# Editing an antibody against a mycobacterial DUF222 protein

A lone tryptophan sits at the start of a helix in the target, a DUF222 domain-containing protein from Mycobacteriaceae, just beyond a short glycine-rich loop. The binder is an antibody Fv, numbered sequentially along each chain. All structures and binding outcomes here are computed, not measured.

Target: MSSNDALTTLLDRLDAADRSLAALPLSDMTPRELEEVLRRLDRSIALADELQQRLLGRLITIGNPMRMGGATWAEVLSRHLRISPAEAQRRVARAAHAA

Starting design: VH: DVQLQESGPSLVKPSQTLSLTCSVTGDSISEDGWSWIRKFPGNRLEYMGYVSYYGNTYYNPSLKSRISITRDTSKNQYYLDLNSVTTEDTATYYCANLALAYWGQGTLVTVSA VL: DIVLTQSPATLSVTPGNSVSLSCRASQSIYFFLHWYQQKSHESPRLLIKAAKILESGIPSRFSGSGSGTDFTLSINSVETEDFGMYFCQQSFNLPLTFGGGTKLEIK

Predicted complex (target, then binder):
């Protein structure tokens, strides 16, 4: 399996897991079960944020925002991730500082 | 080799629309984004805006919505329209790619009565 | 808008000597700073991208340094073809902005 196929498979699994979590029958779950999901989700969000920052750092180091249709990385992020220009700029600044 | 060439009038009267054409050779304009920049007397450069390869535009707010950038991929050209010009719009106008790595030769446009 | 301040406005140099040109940003632009040369009656020519990366075809006597707010373009052993205007330009935030330029002229 090529590395591109493995990445696609991983991302497809992530999408499937996200859909399953979004469909959880919250009204049928015990308080203990709800607390466990909250805790696991909080950790997952923290790990995803750290990964996003590392991905962006790599992208701004080797990539070219013009290939994604913007003059700046902040524009590209704002458009593609559907986040505010101010938030996009904060992410670019944080990634460029760490780079 | 990518080459860019500006064309259009060298003299425009106040209140009229300044219209310029950039002709691109050596590459398809659908493969890059394209910018307009101007240089005022006294060597001040101002970034005016761009059209991206998929057609999104950006315009510098300093131009107060007077600007329009469009393209015609069949002619391999893109265009600047600047409405309601004044003498303060007198400048040398450059076309360039989005990365500002390839520039045209520039065309002087004078706005006077 | 991010203001780029270049100094000195004019720099006189004898060919063979080395020079440094300064560009200072009004806020951190990290490494999103680029340097251009413009000779009389010519269009701008990209020299250095991302503060330090020499553009293909540019002589190795040109180099860039700095990050954040303070940036320097250096020319080792200036040649007669190097005289002209030098501009810095930032790509951290829109609108893209340019410095006011430094004129490099023969002493």
């Amino acid at each position: 399996m090529s590395s591109n196929d493995a990445l696609t498979t991983l991302l497809d699994r992530l999408d499937a897991a996200d859909r399953s979590l979004a469909a959880l029958p919250l009204s049928d779950m015990t308080p203990r079960e709800l607390e466990e999901v909250l805790r696991r989700l909080d950790r997952s969000i923290a790990l995803a944020d750290e990964l996003q920052q590392r991905l962006l750092g790599r992208l701004i180091t080797i990539g070219n925002p013009m290939r994604m249709g913007g003059a700046t990385w902040a524009e590209v992020l704002s458009r593609h991730l559907r986040i505010s220009p101010a938030e996009a700029q904060r992410r670019v600044a944080r990634a460029a500082h760490a780079a | 080799d990518v080459q860019l060439q500006e064309s259009g009038p060298s003299l425009v009267k106040p209140s009229q629309t300044l219209s310029l054409t950039c002709s691109v050779t050596g590459d398809s304009i659908s493969e890059d984004g394209w910018s307009w920049i101007r240089k005022f007397p006294g060597n001040r450069l101002e970034y005016m805006g761009y059209v991206s390869y998929y057609g999104n535009t950006y315009y510098n707010p300093s131009l107060k919505s007077r600007i329009s950038i469009t393209r015609d991929t069949s002619k391999n050209q893109y265009y600047l329209d600047l409405n309601s010009v004044t003498t303060e719009d007198t400048a040398t106008y450059y076309c360039a790619n989005l990365a500002l790595a390839y520039w045209g030769q520039g065309t002087l446009v004078t706005v006077s009565a | 808008d991010i203001v780029l301040t270049q100094s000195p406005a004019t720099l006189s140099v004898t060919p063979g000597n080395s020079v440094s040109l300064s560009c200072r940003a009004s806020q951190s632009i990290y490494f999103f700073l680029h340097w251009y040369q413009q000779k009389s009656h010519e269009s701008p020519r990209l020299l250095i991208k991302a503060a330090k990366i020499l553009e293909s075809g540019i002589p190795s006597r040109f180099s860039g340094s700095g990050s954040g707010t303070d940036f320097t373009l250096s020319i080792n052993s200036v040649e007669t073809e190097d005289f002209g205007m030098y501009f810095c330009q930032q790509s951290f935030n829109l609108p893209l902005t340019f410095g006011g330029g430094t004129k490099l002229e023969i002493k």

Each step edits the baseline, the best design so far.

## Heavy S52N and light F31W

Heavy S52 lies in CDR-H2 and light F31 in CDR-L1. The starting design has no reliable pose, so neither has assignable contacts. The variant should bind far more tightly, and it becomes the baseline. Heavy N52 hydrogen-bonds to the backbone of target G69, while light W31 rests against target I60, A96 and A99. An amide plausibly suits the exposed loop backbone, and a broad ring the nonpolar patch, but their contributions cannot be separated.

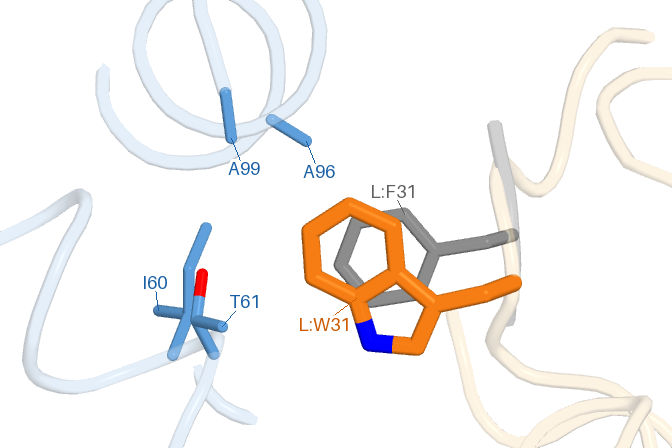
Light F31W beside target I60, A96 and A99, with the old side chain gray, the new one orange and the target blue. Dashes in these pictures mark polar contacts in a single prediction; some don't hold up in repeat predictions, and the text doesn't count them.

## Heavy N52V and N56E, light Y30E

Heavy N52 bonds to target G69, and heavy N56 grazes target R79. Light Y30 covers target A93, A96 and H97, bonding to the A93 backbone. The variant is predicted to engage far less strongly and cannot be placed reliably. Valine cannot form a side-chain hydrogen bond, and glutamate probably suits the alanines poorly.

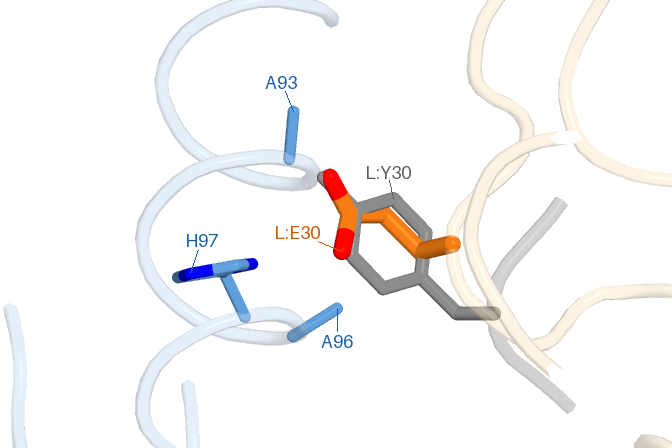
Light Y30E beside target A93, A96 and H97.

## Heavy A99S and light W31F

Heavy A99, in CDR-H3, touches target M66, and light W31 covers the patch around target I60. The computed effect on binding is strongly unfavorable, with no dependable pose. Retaining heavy N52 is therefore not enough here, though either the smaller ring or the added hydroxyl could be responsible.

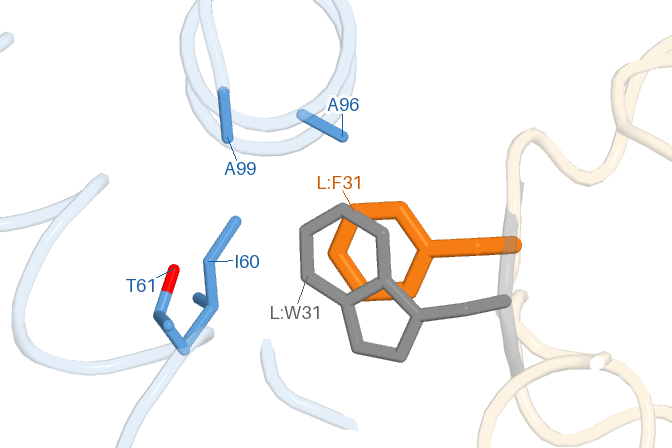
Light W31F beside target I60, A96 and A99.

## Heavy N52K and Y53K

These CDR-H2 neighbors hydrogen-bond to the backbone of target G69 and R67, respectively. The double-lysine form is expected to perform far worse than the baseline, and its placement is uncertain. Two positive charges near target R67 and R79 may be repelled.

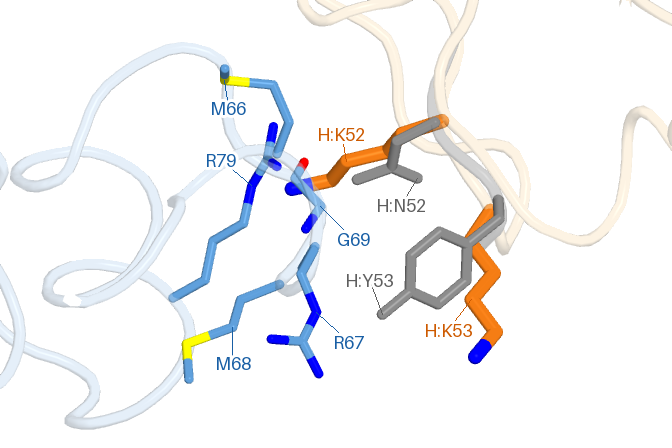
Heavy N52K and Y53K, laid onto the earlier pose, near target R67, G69 and R79.

## Heavy Y58R, light Y30H and F92Y

Heavy Y58 brushes target E75, and light Y30 lies over target A93, A96 and H97. Light F92, in CDR-L3, contacts target Q89 and A93, with its backbone bonded to Q89. The variant should bind far less tightly, and no clear pose emerges. All three edits add polarity, which may disturb nonpolar packing.

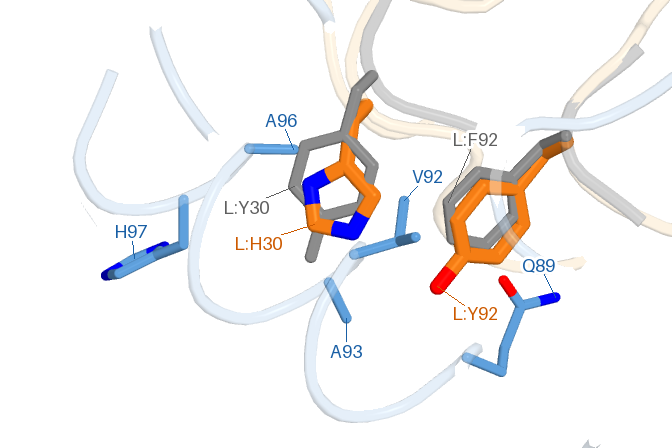
Light F92Y and Y30H beside target Q89, A93, A96 and H97.

## Heavy Y58F and light L94P

Heavy Y58 skims target E75, while light L94 leans on target T72 and E75. Modelled engagement is weaker than the baseline's. Yet heavy F58 now packs against E75, light P94 keeps both partners, and heavy Y53 and light N93 gain packing on target R67 and Q89, respectively. These contacts do not explain the loss.

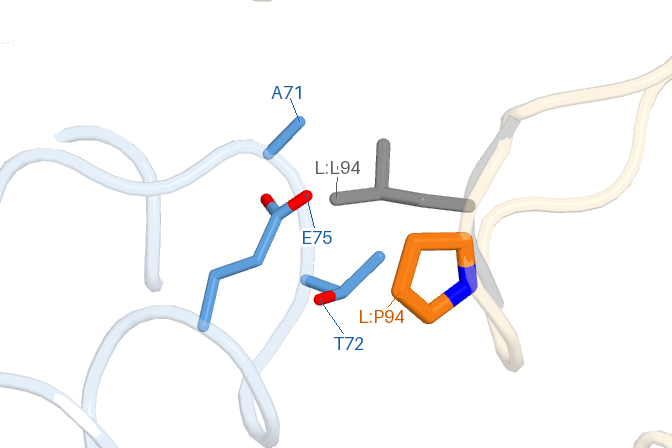
Light L94P beside target T72 and E75.

## Heavy Y50L and light L96G

Heavy Y50, in CDR-H2, rests on target A71 and E75 and hydrogen-bonds to E75 and R79. Light L96 also touches A71. The predicted effect is strongly unfavorable, leaving no trustworthy pose. Leucine lacks the bonding hydroxyl and glycine has no side chain, so the pair probably leaves A71 poorly covered and the charged residues without a partner.

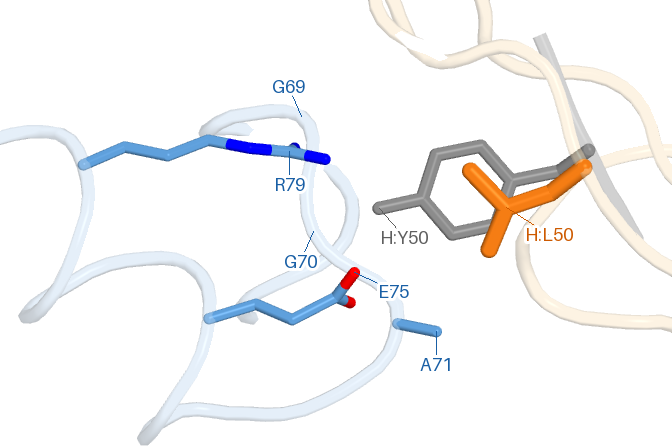
Heavy Y50L, laid onto the earlier pose, near target A71, E75 and R79.

## Heavy Y50D and light F32I

Heavy Y50 bridges target E75 and R79, and light F32 meets the tryptophan, target W73. This form is expected to perform far worse and has no settled placement. Aspartate could repel E75, while isoleucine gives up a contact between aromatic residues.

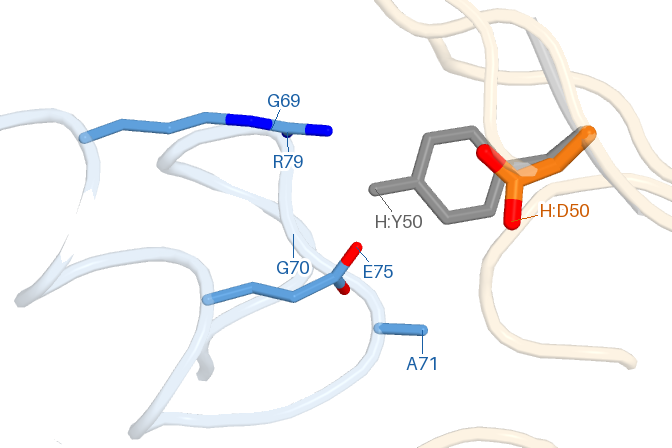
Heavy Y50D, laid onto the earlier pose, near target A71, E75 and R79.

## Heavy Y58K and light F32R

Heavy Y58 only grazes target E75, whereas light F32 sits against target W73. The variant should bind far less tightly, and its pose is unresolved. Any attraction between lysine and E75 may be outweighed by placing a charged arginine in nonpolar surroundings.

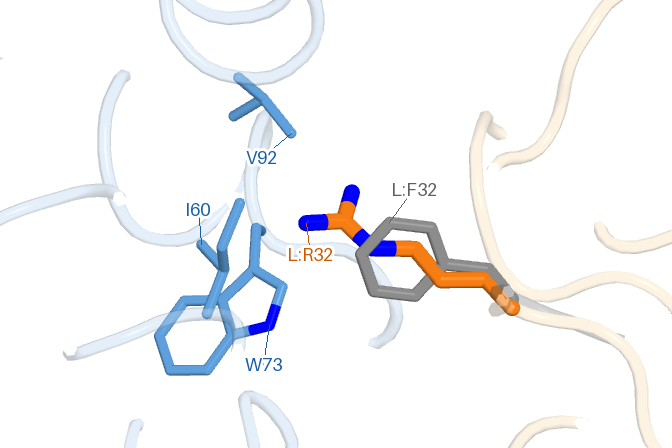
Light F32R, laid onto the earlier pose, near target I60, W73 and V92.

## Heavy N52Q and light F92T

Heavy N52 bonds to target G69, and light F92 spans target Q89 and A93. Predicted engagement is much weaker, without a reliable pose. Glutamine keeps the amide but may overreach, and threonine offers much less packing surface than phenylalanine.

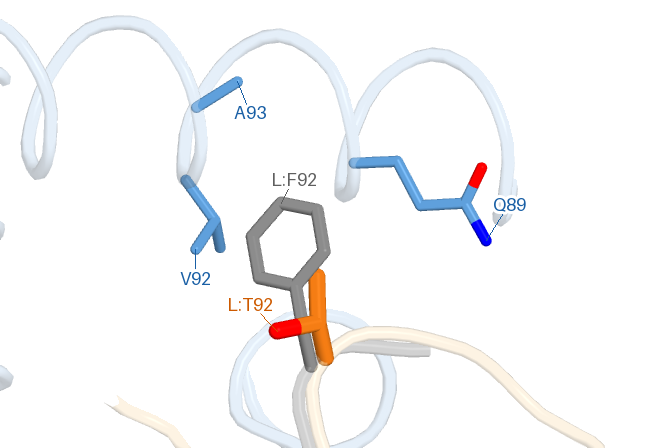
Light F92T beside target Q89, V92 and A93.

## Heavy A99G and light N93S

Heavy A99 contacts target M66, and light N93 hydrogen-bonds to target Q89. The computed effect on binding is favorable, and both edits enter the baseline. Heavy G99 now only brushes M66, and light S93 lightly touches target T72 and Q89. These sparser contacts do not explain the gain, although smaller residues might let the loops settle more comfortably.

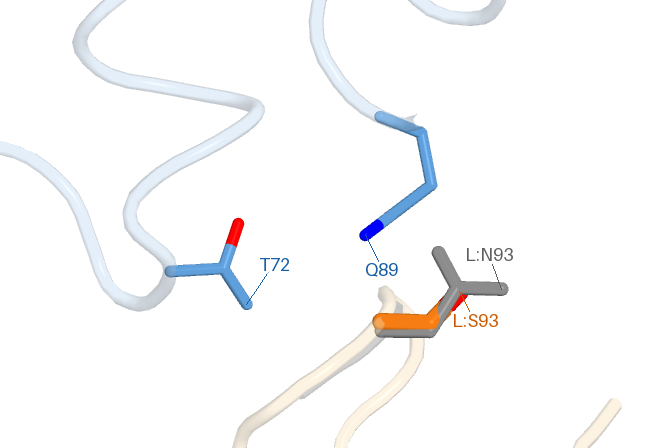
Light N93S beside target T72 and Q89.

## Heavy N52S and L98M

Heavy N52 bonds to target G69, while heavy L98, in CDR-H3, lies across target M66, G69, G70 and A71. This form is predicted to perform worse than the baseline. Heavy S52 still touches G69 but loses the hydrogen bond, and heavy M98 loses contact with G69. Heavy Y54 gains packing there, apparently too little to compensate.

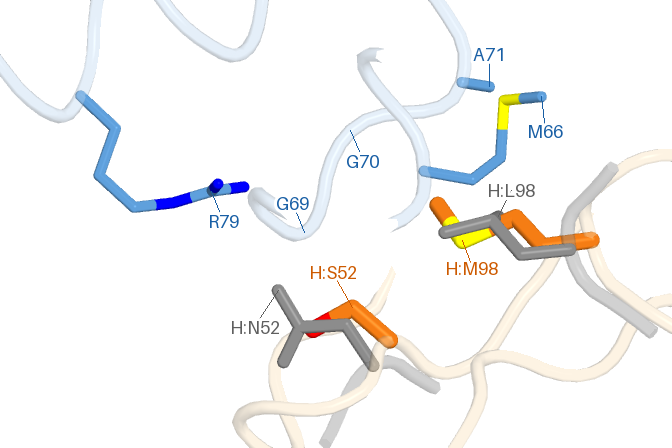
Heavy L98M and N52S beside target M66, G69, G70 and A71.

## Heavy Y53Q, light I29V and Y30F

In the current baseline, heavy Y53 touches target R67 and bonds to its backbone. Light I29 makes no lasting target contact, and light Y30 covers target A93, A96 and H97. The variant should bind more tightly, and all three edits carry forward.

Heavy Q53 bonds to the backbone of target M66 instead. Light F30 keeps the same packing, suggesting that the hydroxyl is dispensable, and light V29 still has no steady partner. Heavy Y54 gains contact with target G69, and light S93 bonds to target Q89. The new bonds may help, but no single edit can be credited.

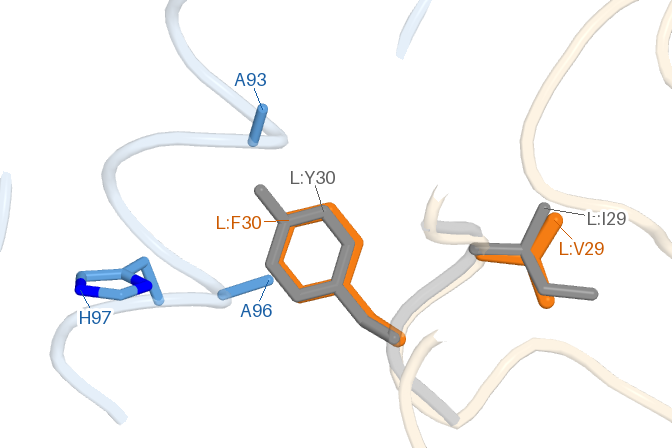
Light Y30F and I29V, with target A93, A96 and H97.

## Heavy Y50D and light L94M

Heavy Y50 bonds to target E75 and R79, and light L94 contacts target T72 and E75. Modelled engagement is weaker than the baseline's. Heavy D50 loses the tyrosine's bonds and places its negative charge near E75, a likely penalty. Light M94 additionally reaches target A71, but light S93 loses its bond to target Q89.

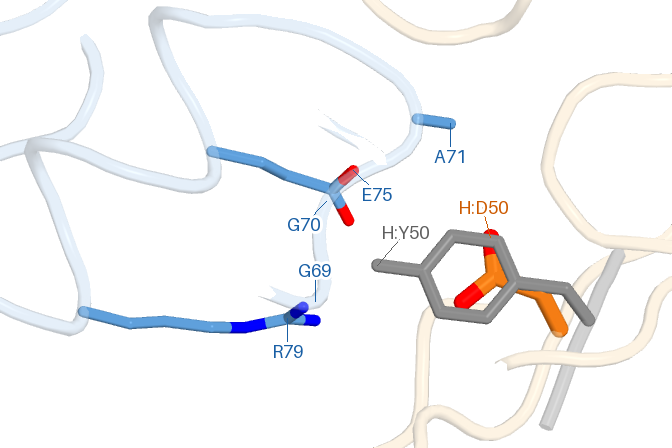
Heavy Y50D beside target A71, E75 and R79.

## Heavy Y58H, light F30W and L94I

Heavy Y58 skims target E75, light F30 covers target A93, A96 and H97, and light L94 meets target T72 and E75. The predicted effect is strongly unfavorable, and no convincing pose remains. Tryptophan may be too bulky here, or isoleucine awkwardly branched, but the cause is unresolved.

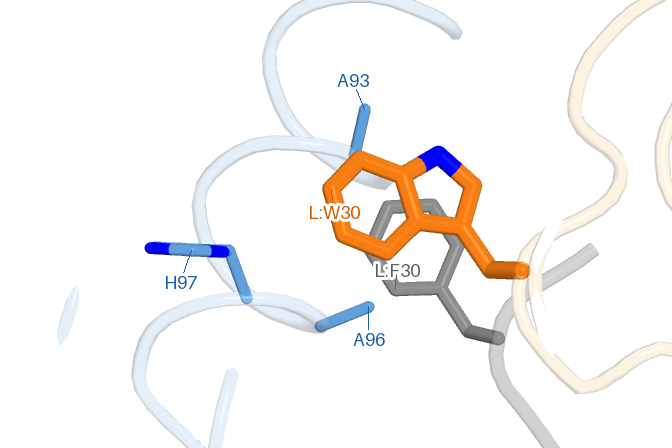
Light F30W beside target A93, A96 and H97.

## Heavy L98N and light L94V

Heavy L98 spans target M66 and the G69–A71 loop, while light L94 touches target T72 and E75. This form is expected to perform worse. Heavy N98 retains only M66 and light V94 only E75, although heavy Y50 gains packing on target R79. Both leucines probably supply useful nonpolar reach.

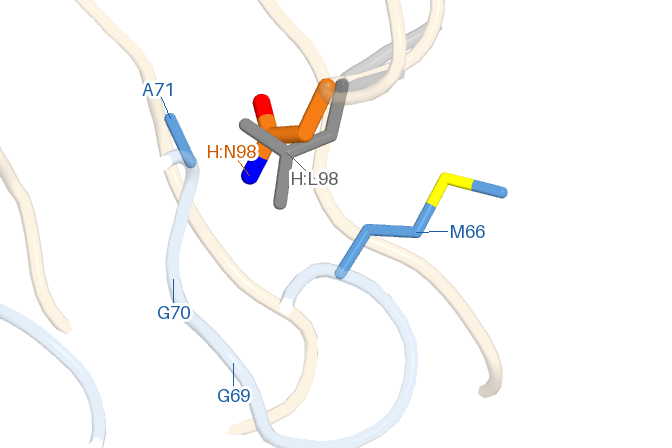
Heavy L98N beside target M66, G69, G70 and A71.

## The resulting design

The best design carries heavy S52N, Y53Q and A99G with light I29V, Y30F, F31W and N93S. It is predicted to bind far better than the start, with moderate confidence in the modelled interface.

Final design: VH: DVQLQESGPSLVKPSQTLSLTCSVTGDSISEDGWSWIRKFPGNRLEYMGYVNQYGNTYYNPSLKSRISITRDTSKNQYYLDLNSVTTEDTATYYCANLGLAYWGQGTLVTVSA VL: DIVLTQSPATLSVTPGNSVSLSCRASQSVFWFLHWYQQKSHESPRLLIKAAKILESGIPSRFSGSGSGTDFTLSINSVETEDFGMYFCQQSFSLPLTFGGGTKLEIK

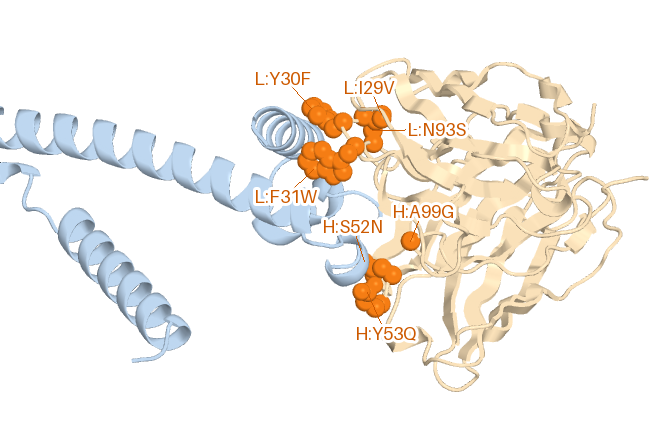
The final complex, with the target pale blue, the binder pale orange and side chains differing from the start as orange spheres.

## What the target wants

Because every step combines edits, preferences at individual positions remain inferences. Along target M66–A71, the predictions favor neutral backbone partners, heavy N52 and Q53, with packing from heavy Y54 and L98 and light L96. Target E75 and R79 suit heavy Y50, whose ring packs while its hydroxyl can bond to both.

On the helical surface, they favor aromatics: light F30 over target A93, A96 and H97, light W31 over target I60, A96 and A99, light F32 against target I60 and W73, and light F92 along target Q89, V92 and A93. Light L94 covers target T72 and E75, while small residues suit heavy 99 and light 93.

The predictions argue against an acid at heavy 50, lysines at heavy 52 and 53, charges in the light aromatic cluster, and shortening the contacting leucines. Even conservative replacements of heavy N52 or Y58 appear only in variants predicted to bind less well.